Biochemist: One glutamate catches my eye on the type IV secretion protein DotH: it sits in a loop, the first of three consecutive acidic residues.

The target sequence is: MIRDYRRRVDESQKAAAMPPSGFRARPISDSVRMSLKSNQALQTLYTTPNTVSVMAFYDRTGKAWPIASFVVGRADSFQVYALQEGSNQIAVTPLVTHGYSNLIISLVEEDRPIVINLETSDTKTHFRRDITVEGYGPNAAVSPTEVSVKEPPSNGTMMAFAQGADLPRSAIKLRTSDSNVEAWLLDGAYYLRTSDTYTSPSPQAMLTGPGGVHAVKIKPSPVVLISRNGTISRVRISQ

The starting nanobody is: DVQLQASGGGSVQAGGSLRLSCVASQNILDFNTMGWYRQVPGSQRERVALIGQFFTGYAGSVEGRFTISRDNAKNSIYLQMNNLKPEDSAVYYCRAKYGGEYWGQGTQVTVSS

Structural biologist: All structures here are computed, and each substitution's effect is inferred from a model's assessment of the interface, not measured. Numbering runs sequentially along each chain, without an antibody scheme. Each candidate is built on, and compared with, the working design, the best so far.

Biochemist: What about the nanobody's threonine 33 to histidine in CDR1, with glutamine 53 to tyrosine in CDR2?

Structural biologist: The starting nanobody cannot be placed reliably, so the old residues have no known partners. This candidate is predicted to bind more weakly. Its placement is also uncertain, leaving no structural explanation.

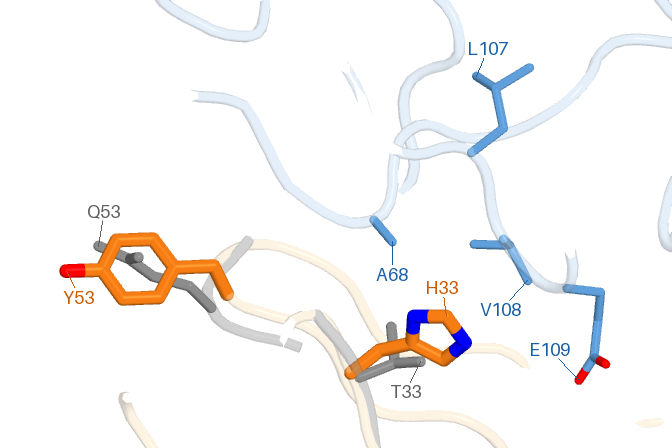
Threonine 33 to histidine and glutamine 53 to tyrosine, overlaid in the new pose, with old side chains gray, new ones orange, and target Ala68 and Leu107 through Glu109 blue. The close-ups each come from a single predicted structure, whose polar contacts are dashed; some don't hold up in repeat predictions, and the text doesn't count them.

Biochemist: And leucine 50 to lysine with phenylalanine 54 to asparagine, in CDR2?

Structural biologist: The original contacts are again unknown. Predicted affinity is lower, still without a dependable arrangement. Losing two hydrophobic side chains may matter, but their effects cannot be separated.

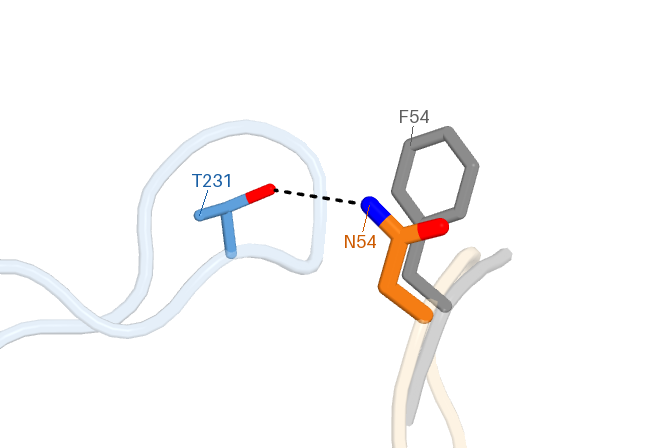
Phenylalanine 54 to asparagine, overlaid in the new pose, with target Thr231.

Biochemist: What does phenylalanine 54 to lysine do alone?

Structural biologist: Phe54 has no assignable partner yet. The lysine version is less likely to bind, by the model. It has no trustworthy placement either, though the result suggests a flexible, charged side chain suits this position less than a hydrophobic one.

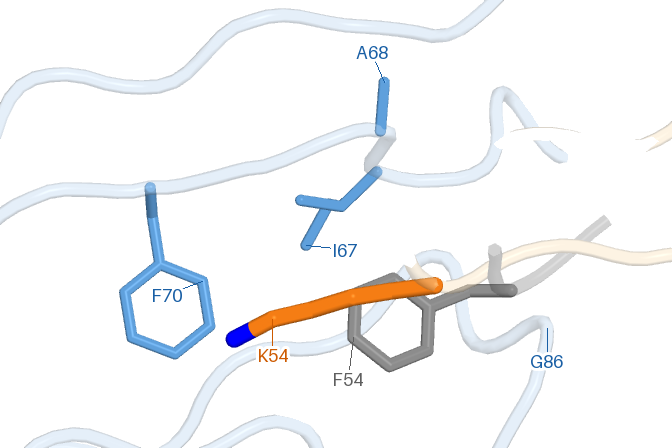
Phenylalanine 54 to lysine, with target Ile67, Ala68, Phe70 and Gly86.

Biochemist: How about arginine 95 to tyrosine, in CDR3?

Structural biologist: Arg95's contacts are likewise undefined. This candidate is predicted to bind better and becomes the working design. The nanobody now takes a definite position, with Tyr95 against target Glu109. Arginine might seem glutamate's natural partner, but a rigid ring may fit alongside it better.

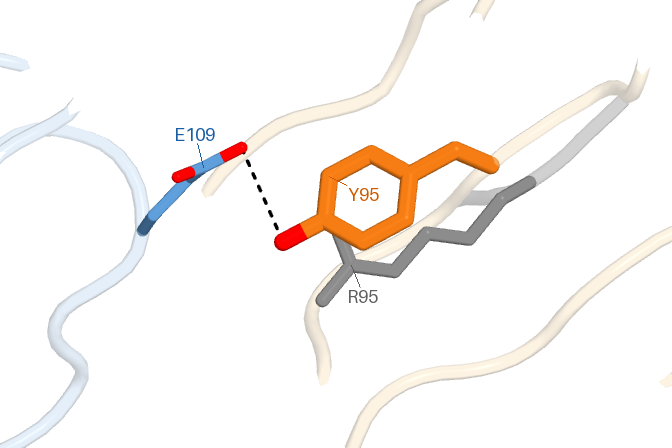
Arginine 95 to tyrosine, with target Glu109.

Biochemist: What happens with threonine 33 to serine and tyrosine 98 to aspartate?

Structural biologist: Thr33 rests against target Glu109 and hydrogen-bonds to its backbone, while Tyr98 in CDR3 grazes target Asp111. Predicted affinity is far lower, and the placement becomes uncertain again. Serine lacks threonine's methyl group, and aspartate brings negative charge toward an acidic loop; either could be responsible.

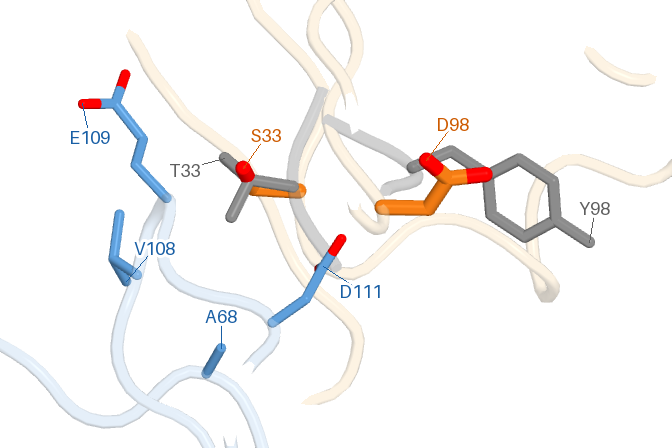
Threonine 33 to serine and tyrosine 98 to aspartate, overlaid in the earlier pose, with target Glu109 and Asp111.

Biochemist: And phenylalanine 54 to leucine with phenylalanine 55 to tyrosine?

Structural biologist: In CDR2, Phe54 lies against target Ser69 and Phe70, and Phe55 against Pro66, Gly86 and Val108. The candidate is predicted to bind more tightly, so both substitutions carry forward. Leu54 touches target Ala68 and Phe70 and makes a backbone-to-backbone hydrogen bond with Gly86. Tyr55 keeps the old ring's partners, although binder Thr56 loses its hydrogen bond to target Glu85. The smaller leucine may let the backbones approach, but tyrosine could contribute too.

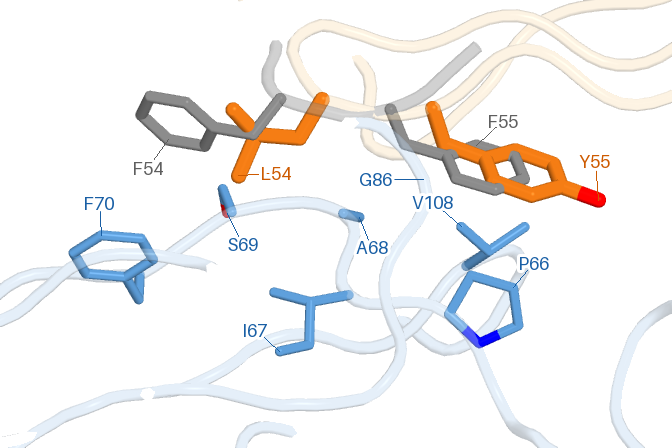
Phenylalanine 54 to leucine and phenylalanine 55 to tyrosine, with target Pro66 through Phe70, Gly86 and Val108.

Biochemist: What about glycine 52 to alanine with lysine 97 to arginine?

Structural biologist: Gly52 in CDR2 has no consistent partner; Lys97 in CDR3 leans on target Glu109 and Asp111. Predicted affinity is much higher, and both join the working design. Arg97 keeps those contacts, adding a salt bridge to Asp111 and a hydrogen bond to Glu109's backbone. The nanobody shifts, Ala52 meets target Ala68, and the backbones of binder Gln53 and Leu54 bond to Ala68's backbone. Arginine's broad charged group probably suits the acidic loop, while alanine may steady CDR2 against the target strand. Neither can be credited separately.

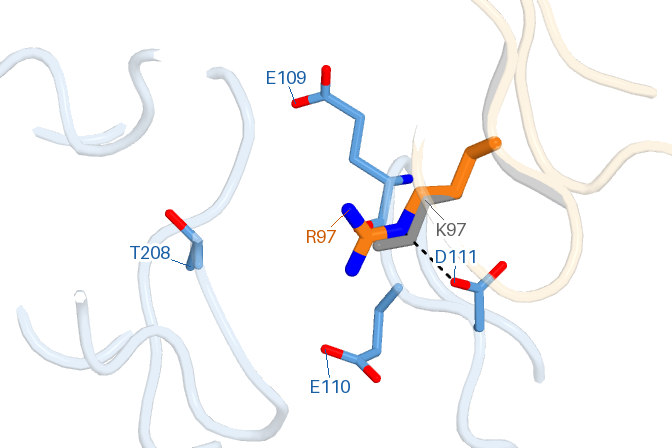
Lysine 97 to arginine, overlaid in the new pose, with target Glu109, Glu110 and Asp111.

Biochemist: Further along CDR3, how do glycine 100 to asparagine and glutamate 101 to glutamine fare?

Structural biologist: Gly100's backbone hydrogen-bonds to target Asp111; Glu101 makes no lasting contact. This version is predicted to bind worse. Asn100 only brushes Asp111, and as the nanobody moves, framework Arg47 gives up packing against target Glu109 and bonds to Pro138's backbone. Glycine may permit a backbone shape that reaches Asp111.

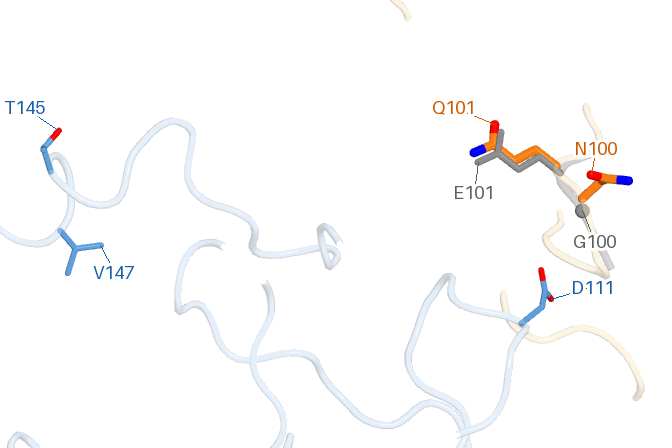
Glycine 100 to asparagine and glutamate 101 to glutamine, with target Asp111, Thr145 and Val147.

Biochemist: And leucine 50 to asparagine with leucine 54 to tyrosine?

Structural biologist: Leu50 sits against target Glu109. Leu54 touches target Ala68, Ser69 and Phe70, with backbone bonds to Ala68 and Gly86. The model makes this candidate far less likely to bind. Tyr54 preserves those contacts and Asn50 hydrogen-bonds to Glu109, but the nanobody shifts. Framework Tyr37 loses its own bond to Glu109, and Arg47 its packing against Glu109 and Pro138. The new bond apparently cannot make up for the disturbed network.

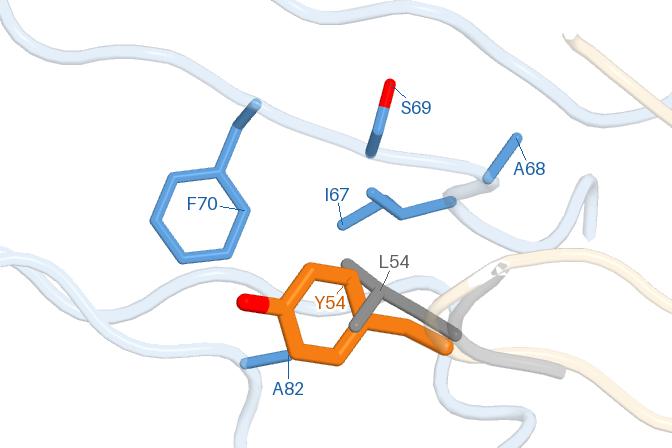
Leucine 54 to tyrosine, with target Ile67 through Phe70 and Ala82.

Biochemist: What of leucine 50 to histidine with tyrosine 55 to asparagine?

Structural biologist: Leu50 flanks target Glu109, and Tyr55 covers Pro66, Gly86 and Val108. Binding is predicted to be much weaker. His50 touches target Val108 and Pro138 instead; Asn55 retains tyrosine's partners and bonds to Gly86's backbone. In the altered pose, Glu109 loses binder Tyr37's hydrogen bond and Arg47's salt bridge. Both replacements of Leu50 accompany lost framework contacts, suggesting leucine supports them, though neither is tested alone.

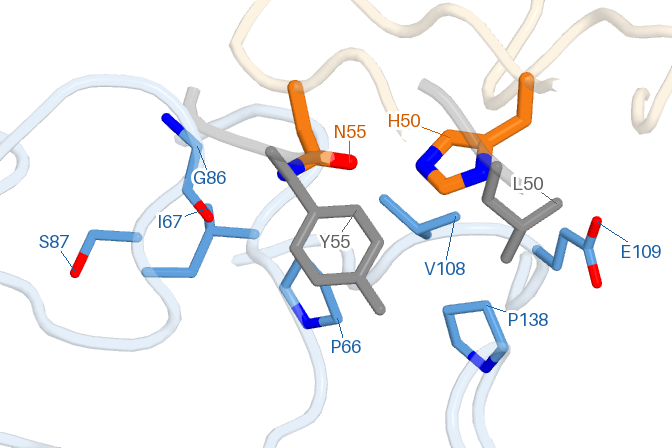
Leucine 50 to histidine and tyrosine 55 to asparagine, with target Pro66, Gly86, Val108, Glu109 and Pro138.

Biochemist: How about glutamate 101 to tyrosine by itself?

Structural biologist: Glu101 has no regular partner on the target. Predicted affinity is lower. Tyr101 finds no partner either, but the nanobody shifts, and Arg47 again trades packing against target Glu109 for a bond to Pro138's backbone. Direct contacts don't explain this; an indirect effect might also apply to the earlier glutamine here.

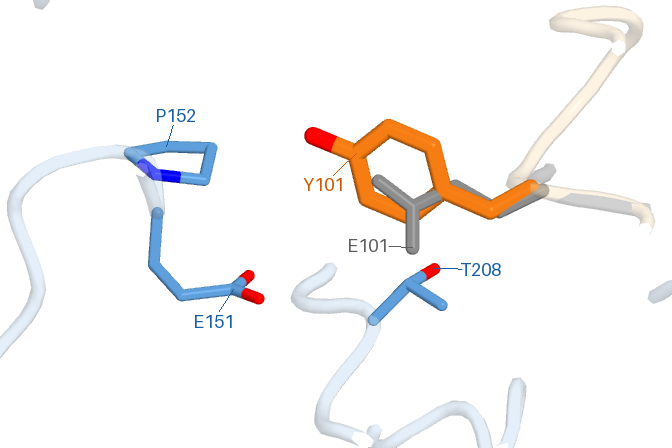
Glutamate 101 to tyrosine, overlaid in the new pose, with target Glu151, Pro152 and Thr208.

Biochemist: And asparagine 32 to serine with tyrosine 95 to tryptophan?

Structural biologist: Asn32 in CDR1 hydrogen-bonds to the target backbone at Leu107, Glu109 and Glu110. Tyr95 by now both touches Glu109 and hydrogen-bonds to it. This candidate is predicted to bind far worse. The pose changes, Ser32 has no stable contact, and Trp95 touches Glu109 without the bond. Serine is probably too short, and tryptophan lacks tyrosine's hydroxyl.

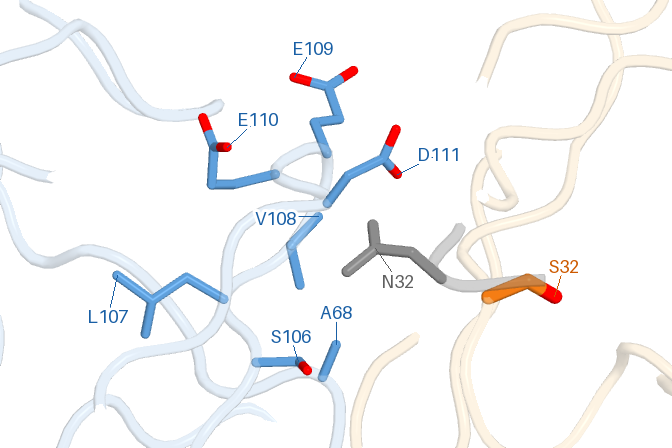
Asparagine 32 to serine, with target Ala68 and Ser106 through Asp111.

Biochemist: What comes of arginine 97 to aspartate with glycine 99 to tyrosine?

Structural biologist: Arg97 bonds to target Glu109's backbone and pairs with Asp111, which also accepts a hydrogen bond from binder Gly99's backbone. The candidate is predicted to bind more weakly. Asp97 bonds to the backbone of Glu109 and Glu110, but the salt bridge disappears, and Tyr99 merely skims Asp111. The nanobody repositions, gaining contacts through Phe31 while losing Asn32's bonds. Charge repulsion and reduced backbone freedom are both plausible causes.

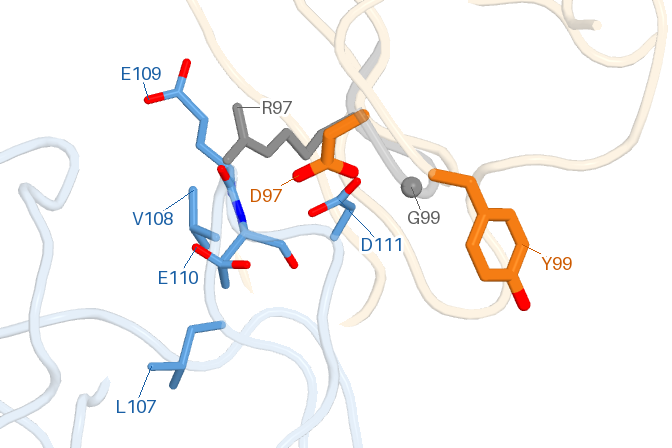
Arginine 97 to aspartate and glycine 99 to tyrosine, overlaid in the new pose, with target Leu107 through Asp111.

Biochemist: And threonine 33 to arginine with tyrosine 55 to isoleucine?

Structural biologist: Thr33 holds target Glu109's backbone, and Tyr55 lies over Pro66, Gly86 and Val108. By the model, binding is much less likely, and no reliable arrangement emerges. Arginine may be too bulky despite its complementary charge, or isoleucine may poorly replace a flat ring.

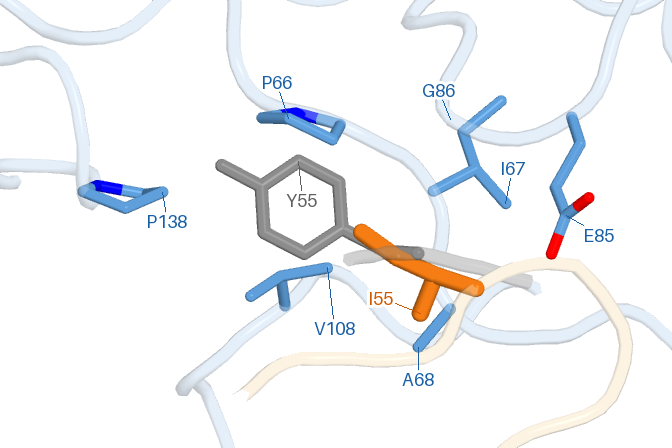
Tyrosine 55 to isoleucine, with target Pro66, Gly86, Val108 and their neighbors.

Biochemist: What about glutamine 53 to phenylalanine with leucine 54 to phenylalanine?

Structural biologist: Both old residues bond backbone-to-backbone with target Ala68 and touch Ser69; Leu54 also reaches Phe70 and Gly86. Predicted affinity is far lower. The phenylalanines keep these contacts, but the pose shifts: binder Asp30 and Phe31 engage the target strand, while Asn32 loses its bonds to Leu107, Glu109 and Glu110. Added bulk in CDR2 may displace CDR1.

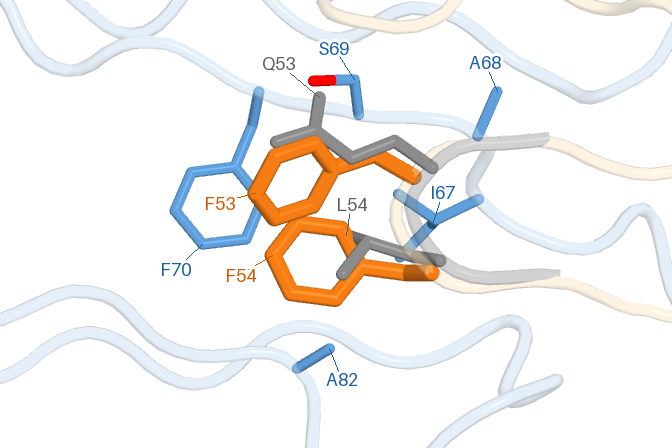
Glutamine 53 to phenylalanine and leucine 54 to phenylalanine, with target Ile67 through Phe70 and Ala82.

Biochemist: Which design comes out best overall?

Structural biologist: The one combining glycine 52 to alanine, phenylalanine 54 to leucine, phenylalanine 55 to tyrosine, arginine 95 to tyrosine and lysine 97 to arginine. It is predicted to bind far more tightly than the start, with a confidently modelled interface.

Its sequence is: DVQLQASGGGSVQAGGSLRLSCVASQNILDFNTMGWYRQVPGSQRERVALIAQLYTGYAGSVEGRFTISRDNAKNSIYLQMNNLKPEDSAVYYCYARYGGEYWGQGTQVTVSS

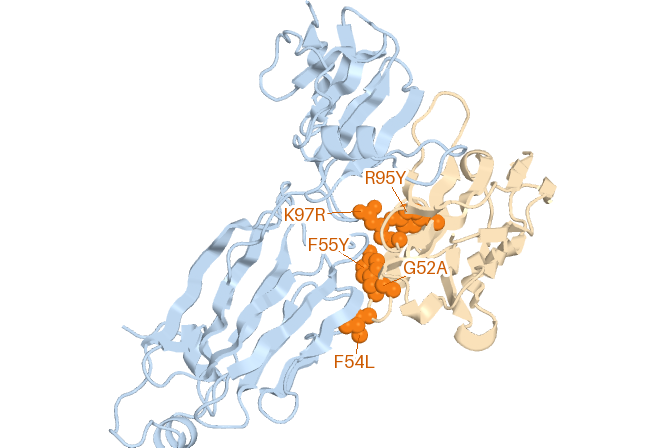
The final complex, with the target pale blue, the nanobody pale orange, and side chains differing from the start as orange spheres.

Biochemist: So what does this target want from a binder?

Structural biologist: The predictions favor surrounding target Glu109 with hydroxyls from Tyr37 and Tyr95, positive charge from Arg47, and packing from Leu50 and Thr33. The compact, polar Asn32 and Thr33 hold the nearby target backbone. Target Asp111 pairs with Arg97 and the backbones of Gly99 and Gly100.

Along the target strand from Ala68 to Phe70, they favor a small Ala52, backbone bonds from Gln53 and Leu54, and moderate hydrophobic bulk at binder position 54, with aromatic Tyr55 over target Pro66, Gly86 and Val108.

Although most evidence comes from paired substitutions, the predictions disfavor acidic residues at binder positions 97 and 98, polar replacements for Leu50, rings at both 53 and 54, and changes to Asn32, Thr33, Gly99, Gly100 or Glu101. A new hydrogen bond offers little when the contacts around target Glu109 come apart.